# How a Nanobody Meets a Histidine Phosphatase Family Protein

## The starting design and how it sits

The target is a histidine phosphatase family protein from Actinomycetes, possibly one domain of it. The binder is a nanobody. Every structure and binding outcome here is a computer prediction; none has been measured in a laboratory.

Target sequence: MPDVIRLVTHAELEEATTNDRQLSVSARLEAVLADGRSVVLLDDRGWSQSGPPGIRRYVTAEQIEATARTVVGPDEPFGGRTWEQMEDDHWGHLAGLLRHRGVDVTGGQLARLPHDVVLGERLRAWLA

Starting binder sequence: QVQLQESGGGLVQAGSSLRLACAATGSTFSINRIGWYRQAPGKQRGMVAIIDNEGKLTYADSVKGRFTISRDNAKNTVYLQMNSLKPEDTATYYCHAARRAPDPLFEIEPHYWGQGTQVTVSS

The predicted pose of the binder on its target:
């Protein structure tokens, strides 16, 4: 299996729960291999954001990109765990998914890769 | 990290009952709302039933009186009891959780989805 060279998060508008006061976005995290193939690491994430009417006026692409990276990352600590432990567990688990597929990578290596965000067609249209 | 695992789907006859379960693991202490959405082929995913952290229940009109959402906090599990099933209830049912917004001046709530469980109701 080729090496992982970067992470990509695909962010897309969730139309059914987006309205004049609320933005809803799905997030799918993929590892991109050196041969151009992608492996889905997370497809269960997203967020909503509430605000005053006309919420689109208060949201930028840069904010969406930053939020997408955050929500596919580790959750806040619980049960006496530190942020470092949460990070290690999160990236270690995802690296384990890749190793199960024959891709040799550690959680630390994965966490340090370049991480791009791609805005989906519906989300780009919503921002326009 | 929050993970959601659904179970209990299947193929049943119209008029039958099913009970779906969603087990939540990870950072579950901050879940503000948890519940069920469903998606039939070619349709948008829609809300079915939600229970919030205060115990408030919200149902889609199409399932009121037939479906009941409940929670077992000791097991971090949410249930959907589906009675009097109709062919129109055929869909993939997804567990969904939204976490509490950590900043009261900034209303971002992270969401988590299960993988889905299929419910098929034949006439």
């Amino acid at each position: 299996m080729p090496d992982v060279i970067r992470l990509v998060t695909h962010a897309e508008l969730e139309e059914a729960t987006t309205n004049d006061r609320q933005l809803s976005v799905s997030a799918r995290l993929e590892a991109v291999l050196a041969d151009g193939r992608s492996v889905v690491l997370l497809d269960d994430r997203g967020w909503s954001q509430s605000g005053p009417p006309g919420i689109r006026r208060y949201v930028t692409a840069e904010q969406i990109e930053a939020t997408a990276r955050t929500v596919v990352g580790p959750d806040e600590p619980f049960g006496g765990r530190t942020w470092e432990q949460m990070e290690d567990d999160h990236w270690g688990h995802l690296a384990g998914l890749l190793r199960h597929r024959g891709v040799d990578v550690t959680g630390g290596q994965l966490a340090r890769l370049p991480h791009d965000v791609v805005l989906g067609e519906r989300l780009r249209a919503w921002l326009a | 990290q929050v993970q959601l695992q659904e179970s209990g789907g299947g193929l049943v006859q119209a008029g039958s009952s099913l009970r779906l379960a969603c087990a939540a693991t990870g950072s579950t202490f901050s879940i503000n709302r948890i519940g069920w959405y469903r998606q039939a082929p070619g349709k948008q995913r829609g809300m079915v039933a939600i229970i919030d952290n205060e115990g408030k229940l919200t149902y889609a009109d199409s399932v009121k009186g037939r479906f009941t959402i409940s929670r077992d906090n000791a097991k971090n599990t949410v249930y959907l009891q589906m009675n009097s099933l109709k062919p129109e209830d055929t869909a993939t049912y997804y567990c969904h959780a939204a976490r509490r917004a950590p900043d009261p001046l900034f209303e971002i709530e992270p969401h988590y989805w299960g993988q889905g469980t299929q419910v098929t109701v034949s006439s």

Residues are numbered sequentially along each chain, not by an antibody scheme.

In the modelled complex, the binder's CDR3 does most of the work. Glu109 and His111 pair backbone to backbone with the target's Ser48 and Gly46, while Ile108 packs on Trp47, Gln49 and Thr67. Nearby, Pro110 rests on the target's Val71. At the other side of the interface, binder Arg99 forms salt bridges with the target's Asp75 and Glu76, and Tyr112 packs on Arg45 and hydrogen-bonds to Asp75. From CDR1, Phe29 packs on Glu76 and Phe78, and Ser27 hydrogen-bonds to the backbone of Glu76.

## The charged edge and the CDR3 backbone

Q: The mutation R99V replaces the CDR3 arginine that pairs with the target's Asp75 and Glu76. Would the R99V variant outcompete the starting design for the target?

A: No, it would plausibly lose, and by a large predicted margin. The model finds no placement it trusts, so new contacts can't be read. A likely reason is that valine has no charge to offer two acidic residues. The starting design stays the best so far.

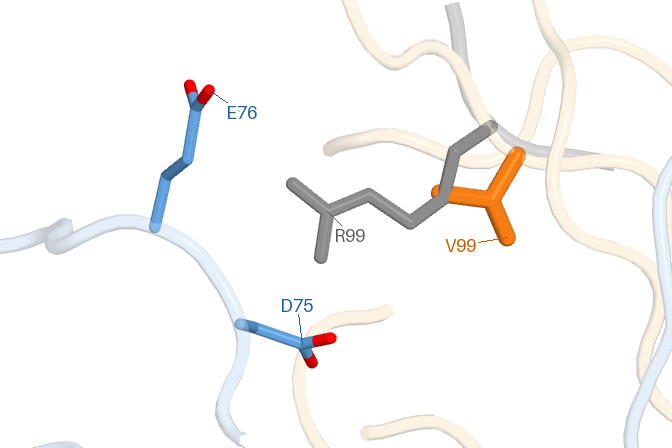
R99V in close-up, with the old side chain in gray, the new one in orange and the target's Asp75 and Glu76 in blue. Here and below, any dashes link polar atoms that lie close in one sampled model; the text goes by what most predictions agree on, which may be fewer bonds.

Q: In E107S/Y112D, Glu107 makes only light contact with the target's Ser48, Gln49 and Ser50, while Tyr112 packs on Arg45 and hydrogen-bonds to Asp75. Does the pair sacrifice binding strength?

A: Yes, much of it is predicted to go. Again the pose is not reliable. Aspartate at 112 probably places a negative charge near the target's Asp75, though the two mutations are not separated. The starting design is kept.

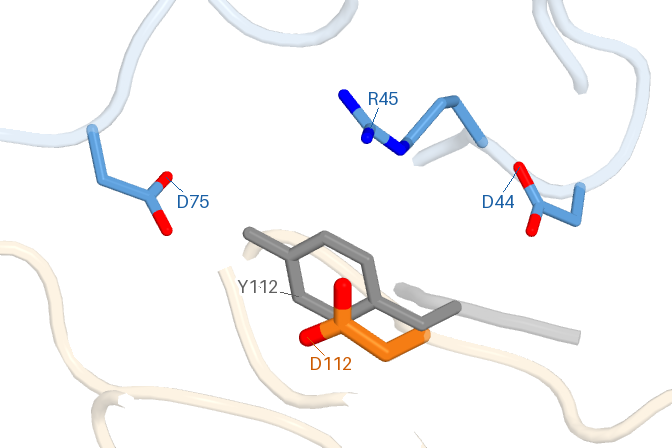
Y112D in close-up, with the target's Asp44, Arg45 and Asp75.

Q: E109P/Y112R changes Glu109, whose backbone pairs with the target's Ser48, and the same Tyr112 beside Arg45 and Asp75. Is predicted binding worse or better?

A: Much worse, and no dependable pose emerges. Proline lacks the backbone N–H that other residues have, which may disturb the pairing at Ser48, but arginine at 112 could share the blame. The best design so far is unchanged.

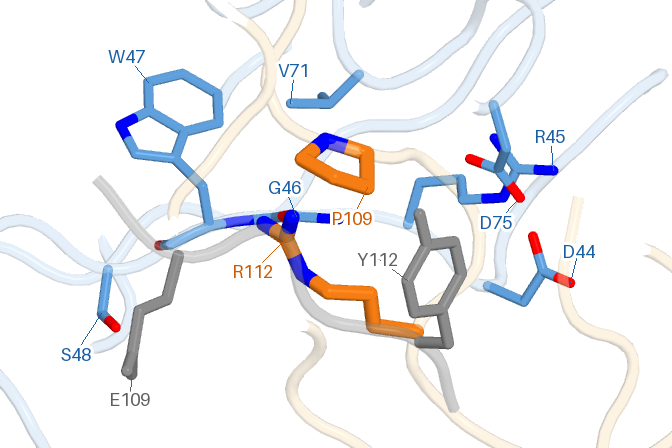
Y112R and E109P laid onto the earlier design's pose, with target residues including Arg45, Ser48 and Asp75.

## CDR1 and the middle of CDR3

Q: F29S/E109I trims Phe29, which packs on the target's Glu76 and Phe78, and swaps the side chain of Glu109 at Ser48. Does it strengthen or weaken the modelled complex?

A: It weakens it greatly. Ser29 finds no lasting contact, while Ile109 keeps the backbone pairing with Ser48. Arg99 also loses its salt bridge with Glu76, and Pro110 its packing on Val71. Serine is probably too small to replace the phenylalanine's packing, though the variant doesn't isolate that loss. It is not carried forward.

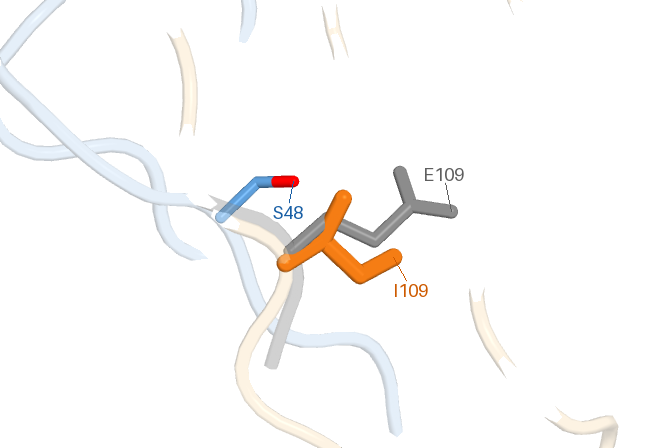
E109I in close-up, beside the target's Ser48.

Q: S27G/E109Q removes the Ser27 side chain, which hydrogen-bonds to the backbone of the target's Glu76, and again alters Glu109 at Ser48. Is the predicted effect on affinity positive, negative or null?

A: Null, or close to it. Gly27 only brushes Phe78, while Gln109 keeps the backbone pairing. His111 trades its contacts with Ser48 for a hydrogen bond to the backbone of Trp47. The pairing at 109 likely survives because it doesn't rely on the side chain. With no predicted gain, the starting design remains the reference.

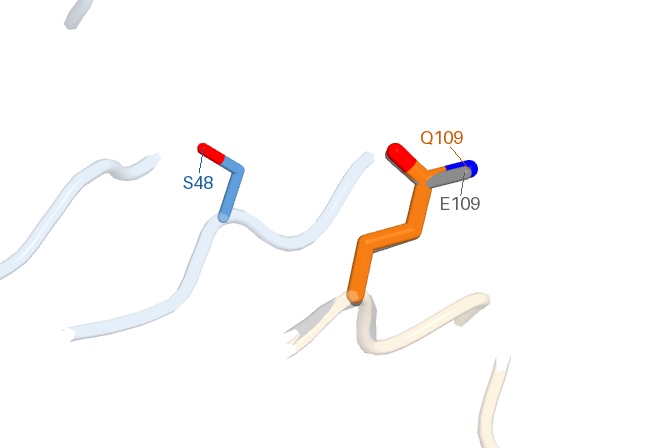
E109Q in close-up, beside the target's Ser48.

Q: F106Y/I108F changes Phe106, which lightly meets the target's Gln49, and Ile108, which packs on Trp47, Gln49 and Thr67. Is it likely to make the binder stickier toward the target?

A: No, it is predicted to be less sticky. Phe108 keeps Trp47 and Thr67 but loses Gln49, and Tyr106 only grazes Gln63. His111 and Trp113 gain hydrogen bonds to Glu14, yet both lose packing elsewhere. The larger ring at 108 may simply fit less well. The best design so far stands.

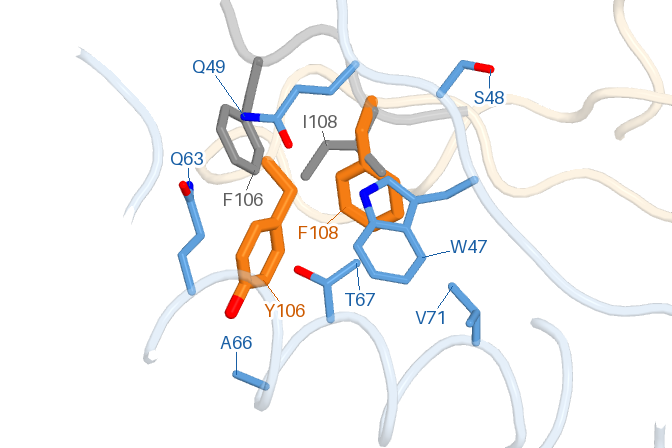
I108F and F106Y in close-up, with target residues including Trp47, Gln49, Gln63 and Thr67.

Q: F29H/H111F changes Phe29, on the target's Glu76 and Phe78, and His111, which pairs with the Gly46 backbone, packs on Gly46, Trp47 and Ser48, and hydrogen-bonds to Ser48. Would this variant outcompete the best design so far?

A: Yes, plausibly it would. His29 still packs on Phe78. Phe111 gives up the Ser48 hydrogen bond but keeps the backbone pairing and packs on Arg45, Gly46 and Trp47. Phe106 now reaches Tyr58 and Val59. The added aromatic packing probably helps, though the mutations arrive together. This variant becomes the best design so far.

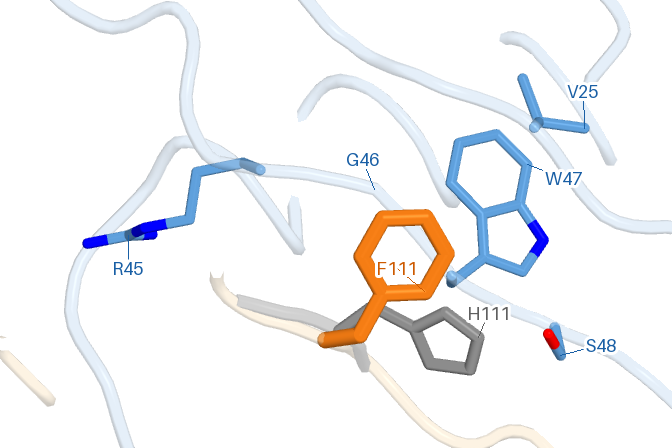
H111F in close-up, with the target's Val25, Arg45, Gly46, Trp47 and Ser48.

## Positions 106, 107 and 111

Q: F106I/F111K alters Phe106, now packed on the target's Ile55, Tyr58 and Val59, and Phe111, on Arg45, Gly46 and Trp47. Does it sacrifice predicted binding strength?

A: Yes, a great deal. Lys111 gains a salt bridge with Glu14 and keeps its backbone pairing, but Ile106 has no steady contact. Losing the aromatic ring at 106 likely costs more than the new charge pair returns. The variant is dropped.

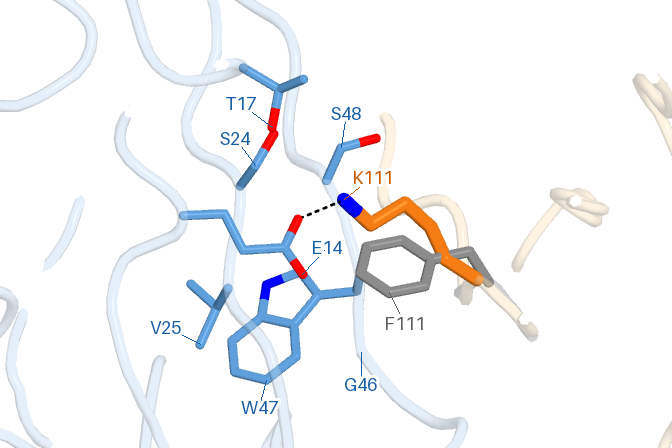
F111K in close-up, with target residues including Glu14, Gly46 and Trp47.

Q: R99N/A101E/F111Y touches three CDR3 sites: Arg99, in a salt bridge with the target's Asp75; Ala101, lightly against Glu76; and Phe111, on Arg45, Gly46 and Trp47. Is predicted binding worse or better?

A: Far worse, with no trustworthy pose. Together, R99N and A101E remove a positive charge and add a negative one near acidic residues, a plausible cause, but no single mutation can be singled out. The best design so far holds.

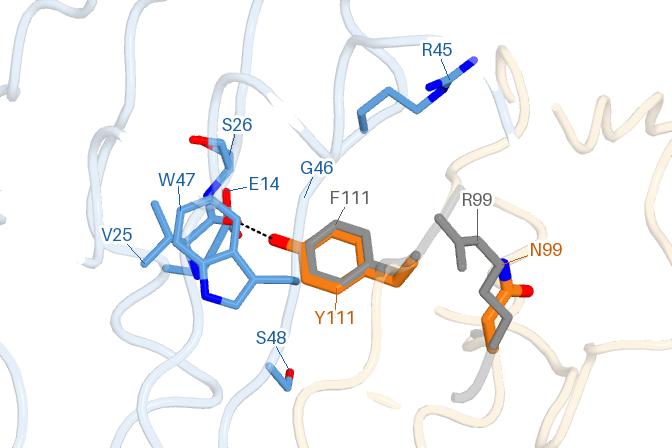
F111Y and R99N in close-up, with target residues including Arg45, Gly46 and Trp47.

Q: E107V swaps the side chain of Glu107, whose backbone pairs with the target's Ser50. Does it strengthen or weaken the modelled complex?

A: It strengthens it. Val107 keeps the same pairing, and neighbouring Phe106 adds packing on Gln49. The contacts don't fully explain the gain. This variant becomes the best design so far.

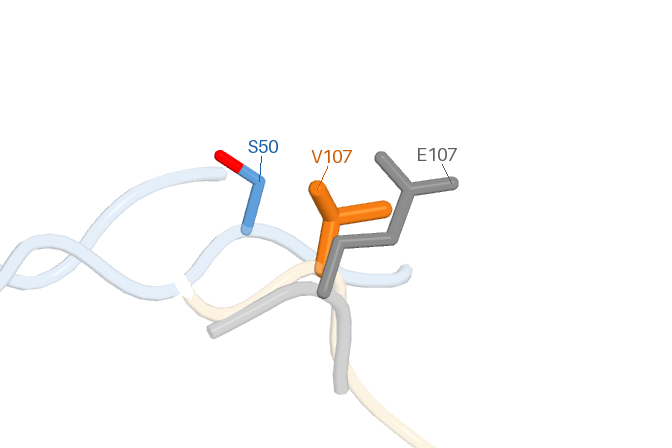
E107V in close-up, beside the target's Ser50.

Q: F111H tests position 111 alone, where Phe111 packs on the target's Arg45, Gly46 and Trp47 and pairs with the Gly46 backbone. Is the predicted effect on affinity positive, negative or null?

A: Negative. His111 keeps the backbone pairing and gains a hydrogen bond to Ser48, but packs only on Trp47. The less greasy ring probably gives up more packing than the hydrogen bond repays. Phe111 stays.

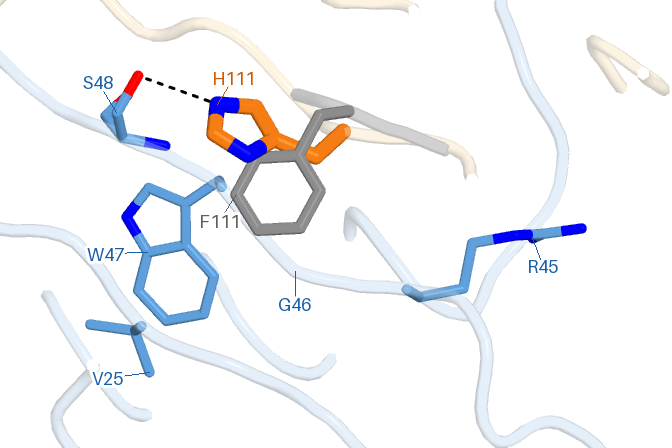
F111H in close-up, with the target's Val25, Arg45, Gly46, Trp47 and Ser48.

Q: R99P/F111N/Y112H changes Arg99, now only lightly touching the target's Asp75 and Glu76, Phe111 on its Arg45–Trp47 stretch, and Tyr112, which packs on Arg45 and hydrogen-bonds to Asp75. Is it likely to make the binder stickier?

A: No, it is predicted to be far less sticky, and the pose can't be trusted. Removing a positive charge and a large greasy ring at once is a likely problem, but the shares are unknown. The best design so far is retained.

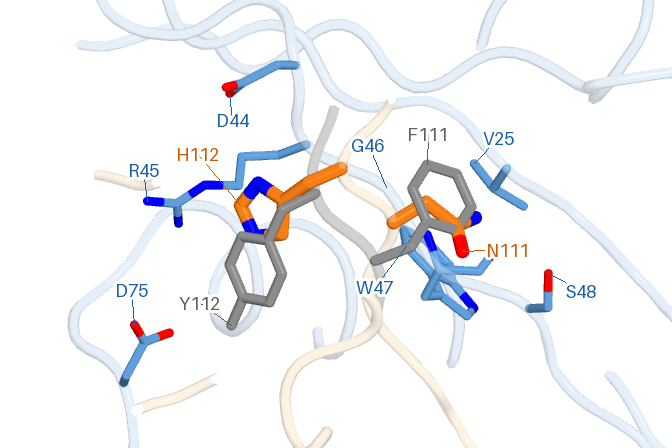
F111N and Y112H in close-up, with target residues including Arg45, Trp47 and Asp75.

Q: V107E/P110A/F111H alters Val107, paired with the target's Ser50 backbone, Pro110, packed on Val71, and Phe111, on Arg45, Gly46 and Trp47. Would it outcompete the best design so far?

A: No, plausibly it would lose. Both backbone pairings persist, and His111 hydrogen-bonds to Ser48, but Ala110 makes only slight contact with Gly46, Trp47 and Val71. Smaller or more polar side chains probably pack less well here, though the three effects are mixed. Nothing is carried forward.

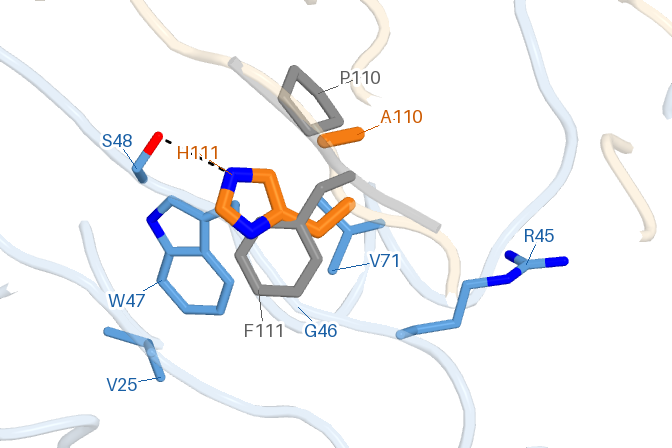
F111H and P110A in close-up, with target residues including Gly46, Trp47 and Val71.

## CDR1 and the far reach of CDR3

Q: S27T/P110L changes Ser27, now packed on the target's Phe78, and Pro110, on Val71. Does it sacrifice predicted binding strength?

A: Yes, severely. Thr27 actually gains a hydrogen bond and packing at Asp75, while Leu110 makes only loose contact and Phe111 loses Arg45. These changes don't account for so large a drop. The best design so far remains.

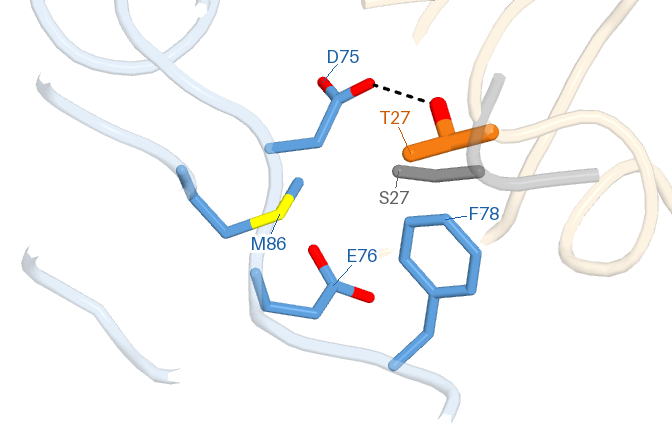
S27T in close-up, with the target's Asp75, Glu76, Phe78 and Met86.

Q: L105I/I108Y/Y112E combines Leu105, which has no steady target contact, Ile108, on the target's Trp47, and Tyr112, which packs on Arg45 and hydrogen-bonds to Asp75. Is predicted binding worse or better?

A: Worse. Tyr108 adds Thr67 and Glu112 forms a salt bridge with Arg45, but Phe106 loses Val59 and Pro110 loses Val71. Glutamate's charge may also sit poorly near Asp75. The variant is set aside.

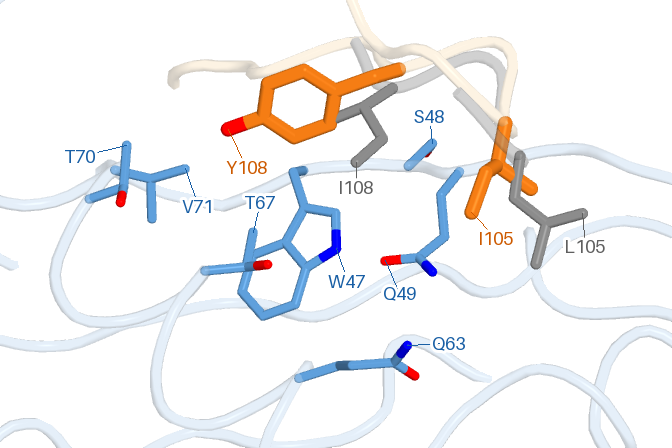
I108Y and L105I in close-up, with target residues including Trp47, Thr67 and Val71.

Q: R33L/A101R/P110F changes Arg33 and Ala101, neither in steady contact with the target, and Pro110, on the target's Val71. Does it strengthen or weaken the modelled complex?

A: It strengthens it. Arg101 forms salt bridges with Asp75 and Glu76, and Phe110 packs on Trp47, Thr70 and Val71. Leu33 still touches nothing steadily. Val2 and Tyr112 lose hydrogen bonds to Asp75, while Ser27 gains one. Opposite charges and a larger greasy surface likely help, in unknown proportion. This variant becomes the best design so far.

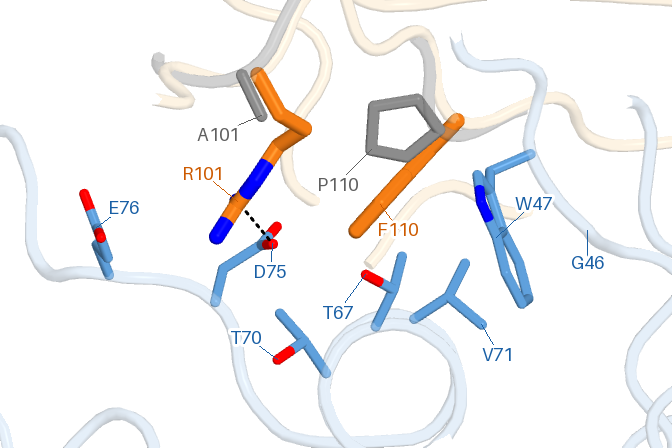
P110F and A101R in close-up, with target residues including Trp47, Val71, Asp75 and Glu76.

Q: H29Y/F106L/Y112R alters His29, on the target's Phe78, Phe106, on Gln49, Ser50, Ile55, Tyr58 and Val59, and Tyr112, on Arg45. Is the predicted effect on affinity positive, negative or null?

A: Strongly negative. Tyr29 finds no steady contact and Leu106 keeps only Ser50. Arg112 reaches Asp75 but lies near Arg45, a like charge. The smaller, non-aromatic leucine probably accounts for much of the lost packing, though not provably for the whole result. The previous best design is kept.

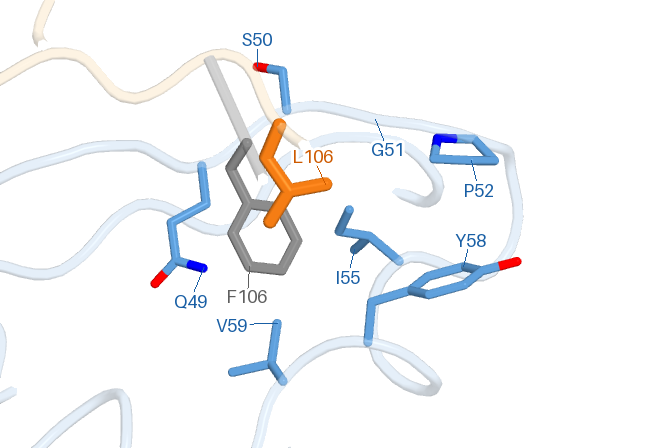
F106L in close-up, with target residues including Ser50, Ile55, Tyr58 and Val59.

## The complete interface

The best design overall is the R33L/A101R/P110F variant, which also carries F29H, H111F and E107V. It is predicted to bind far better than the starting design, and its modelled interface is confident.

Final binder sequence: QVQLQESGGGLVQAGSSLRLACAATGSTHSINLIGWYRQAPGKQRGMVAIIDNEGKLTYADSVKGRFTISRDNAKNTVYLQMNSLKPEDTATYYCHAARRRPDPLFVIEFFYWGQGTQVTVSS

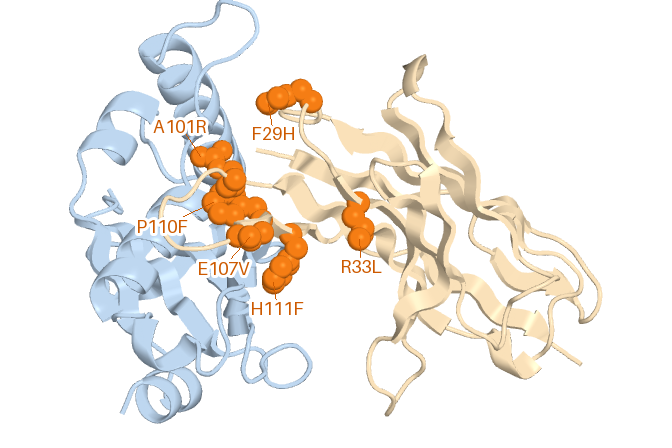
The whole final complex, target pale blue and binder pale orange, with the side chains that differ from the start as orange spheres.

## What this target wants from a binder

The predictions favor positive charge facing the target's Asp75 and Glu76. Arg99 is the clearest case, since R99V alone is costly; Arg101 appears to help, but arrives with other mutations. Acidic side chains near this patch are best avoided.

They also favor broad greasy packing along CDR3. Phenylalanine beats histidine at 111 when tested alone, lying across Arg45, Gly46 and Trp47. Phe106 suits the pocket around Ile55, Tyr58 and Val59, and every variant that replaces it loses, always in company. At 110, phenylalanine appears in a winning combination, while alanine and leucine appear only in losing ones. Ile108 is best left alone on present evidence, as both larger aromatic replacements sit in weaker variants.

The backbone pairings with Gly46, Ser48 and Ser50 run through positions 111, 109 and 107. At 109 the side chain seems flexible, since glutamine is tolerated, but proline is a risk. At 107, valine is predicted to beat glutamate.

Tyr112 belongs beside Arg45: aspartate, glutamate, histidine and arginine all occur in losing variants, though never alone. In CDR1, histidine at 29 packs on Phe78 in a winning pair, whereas serine and tyrosine lose contact there. Position 27 remains unsettled.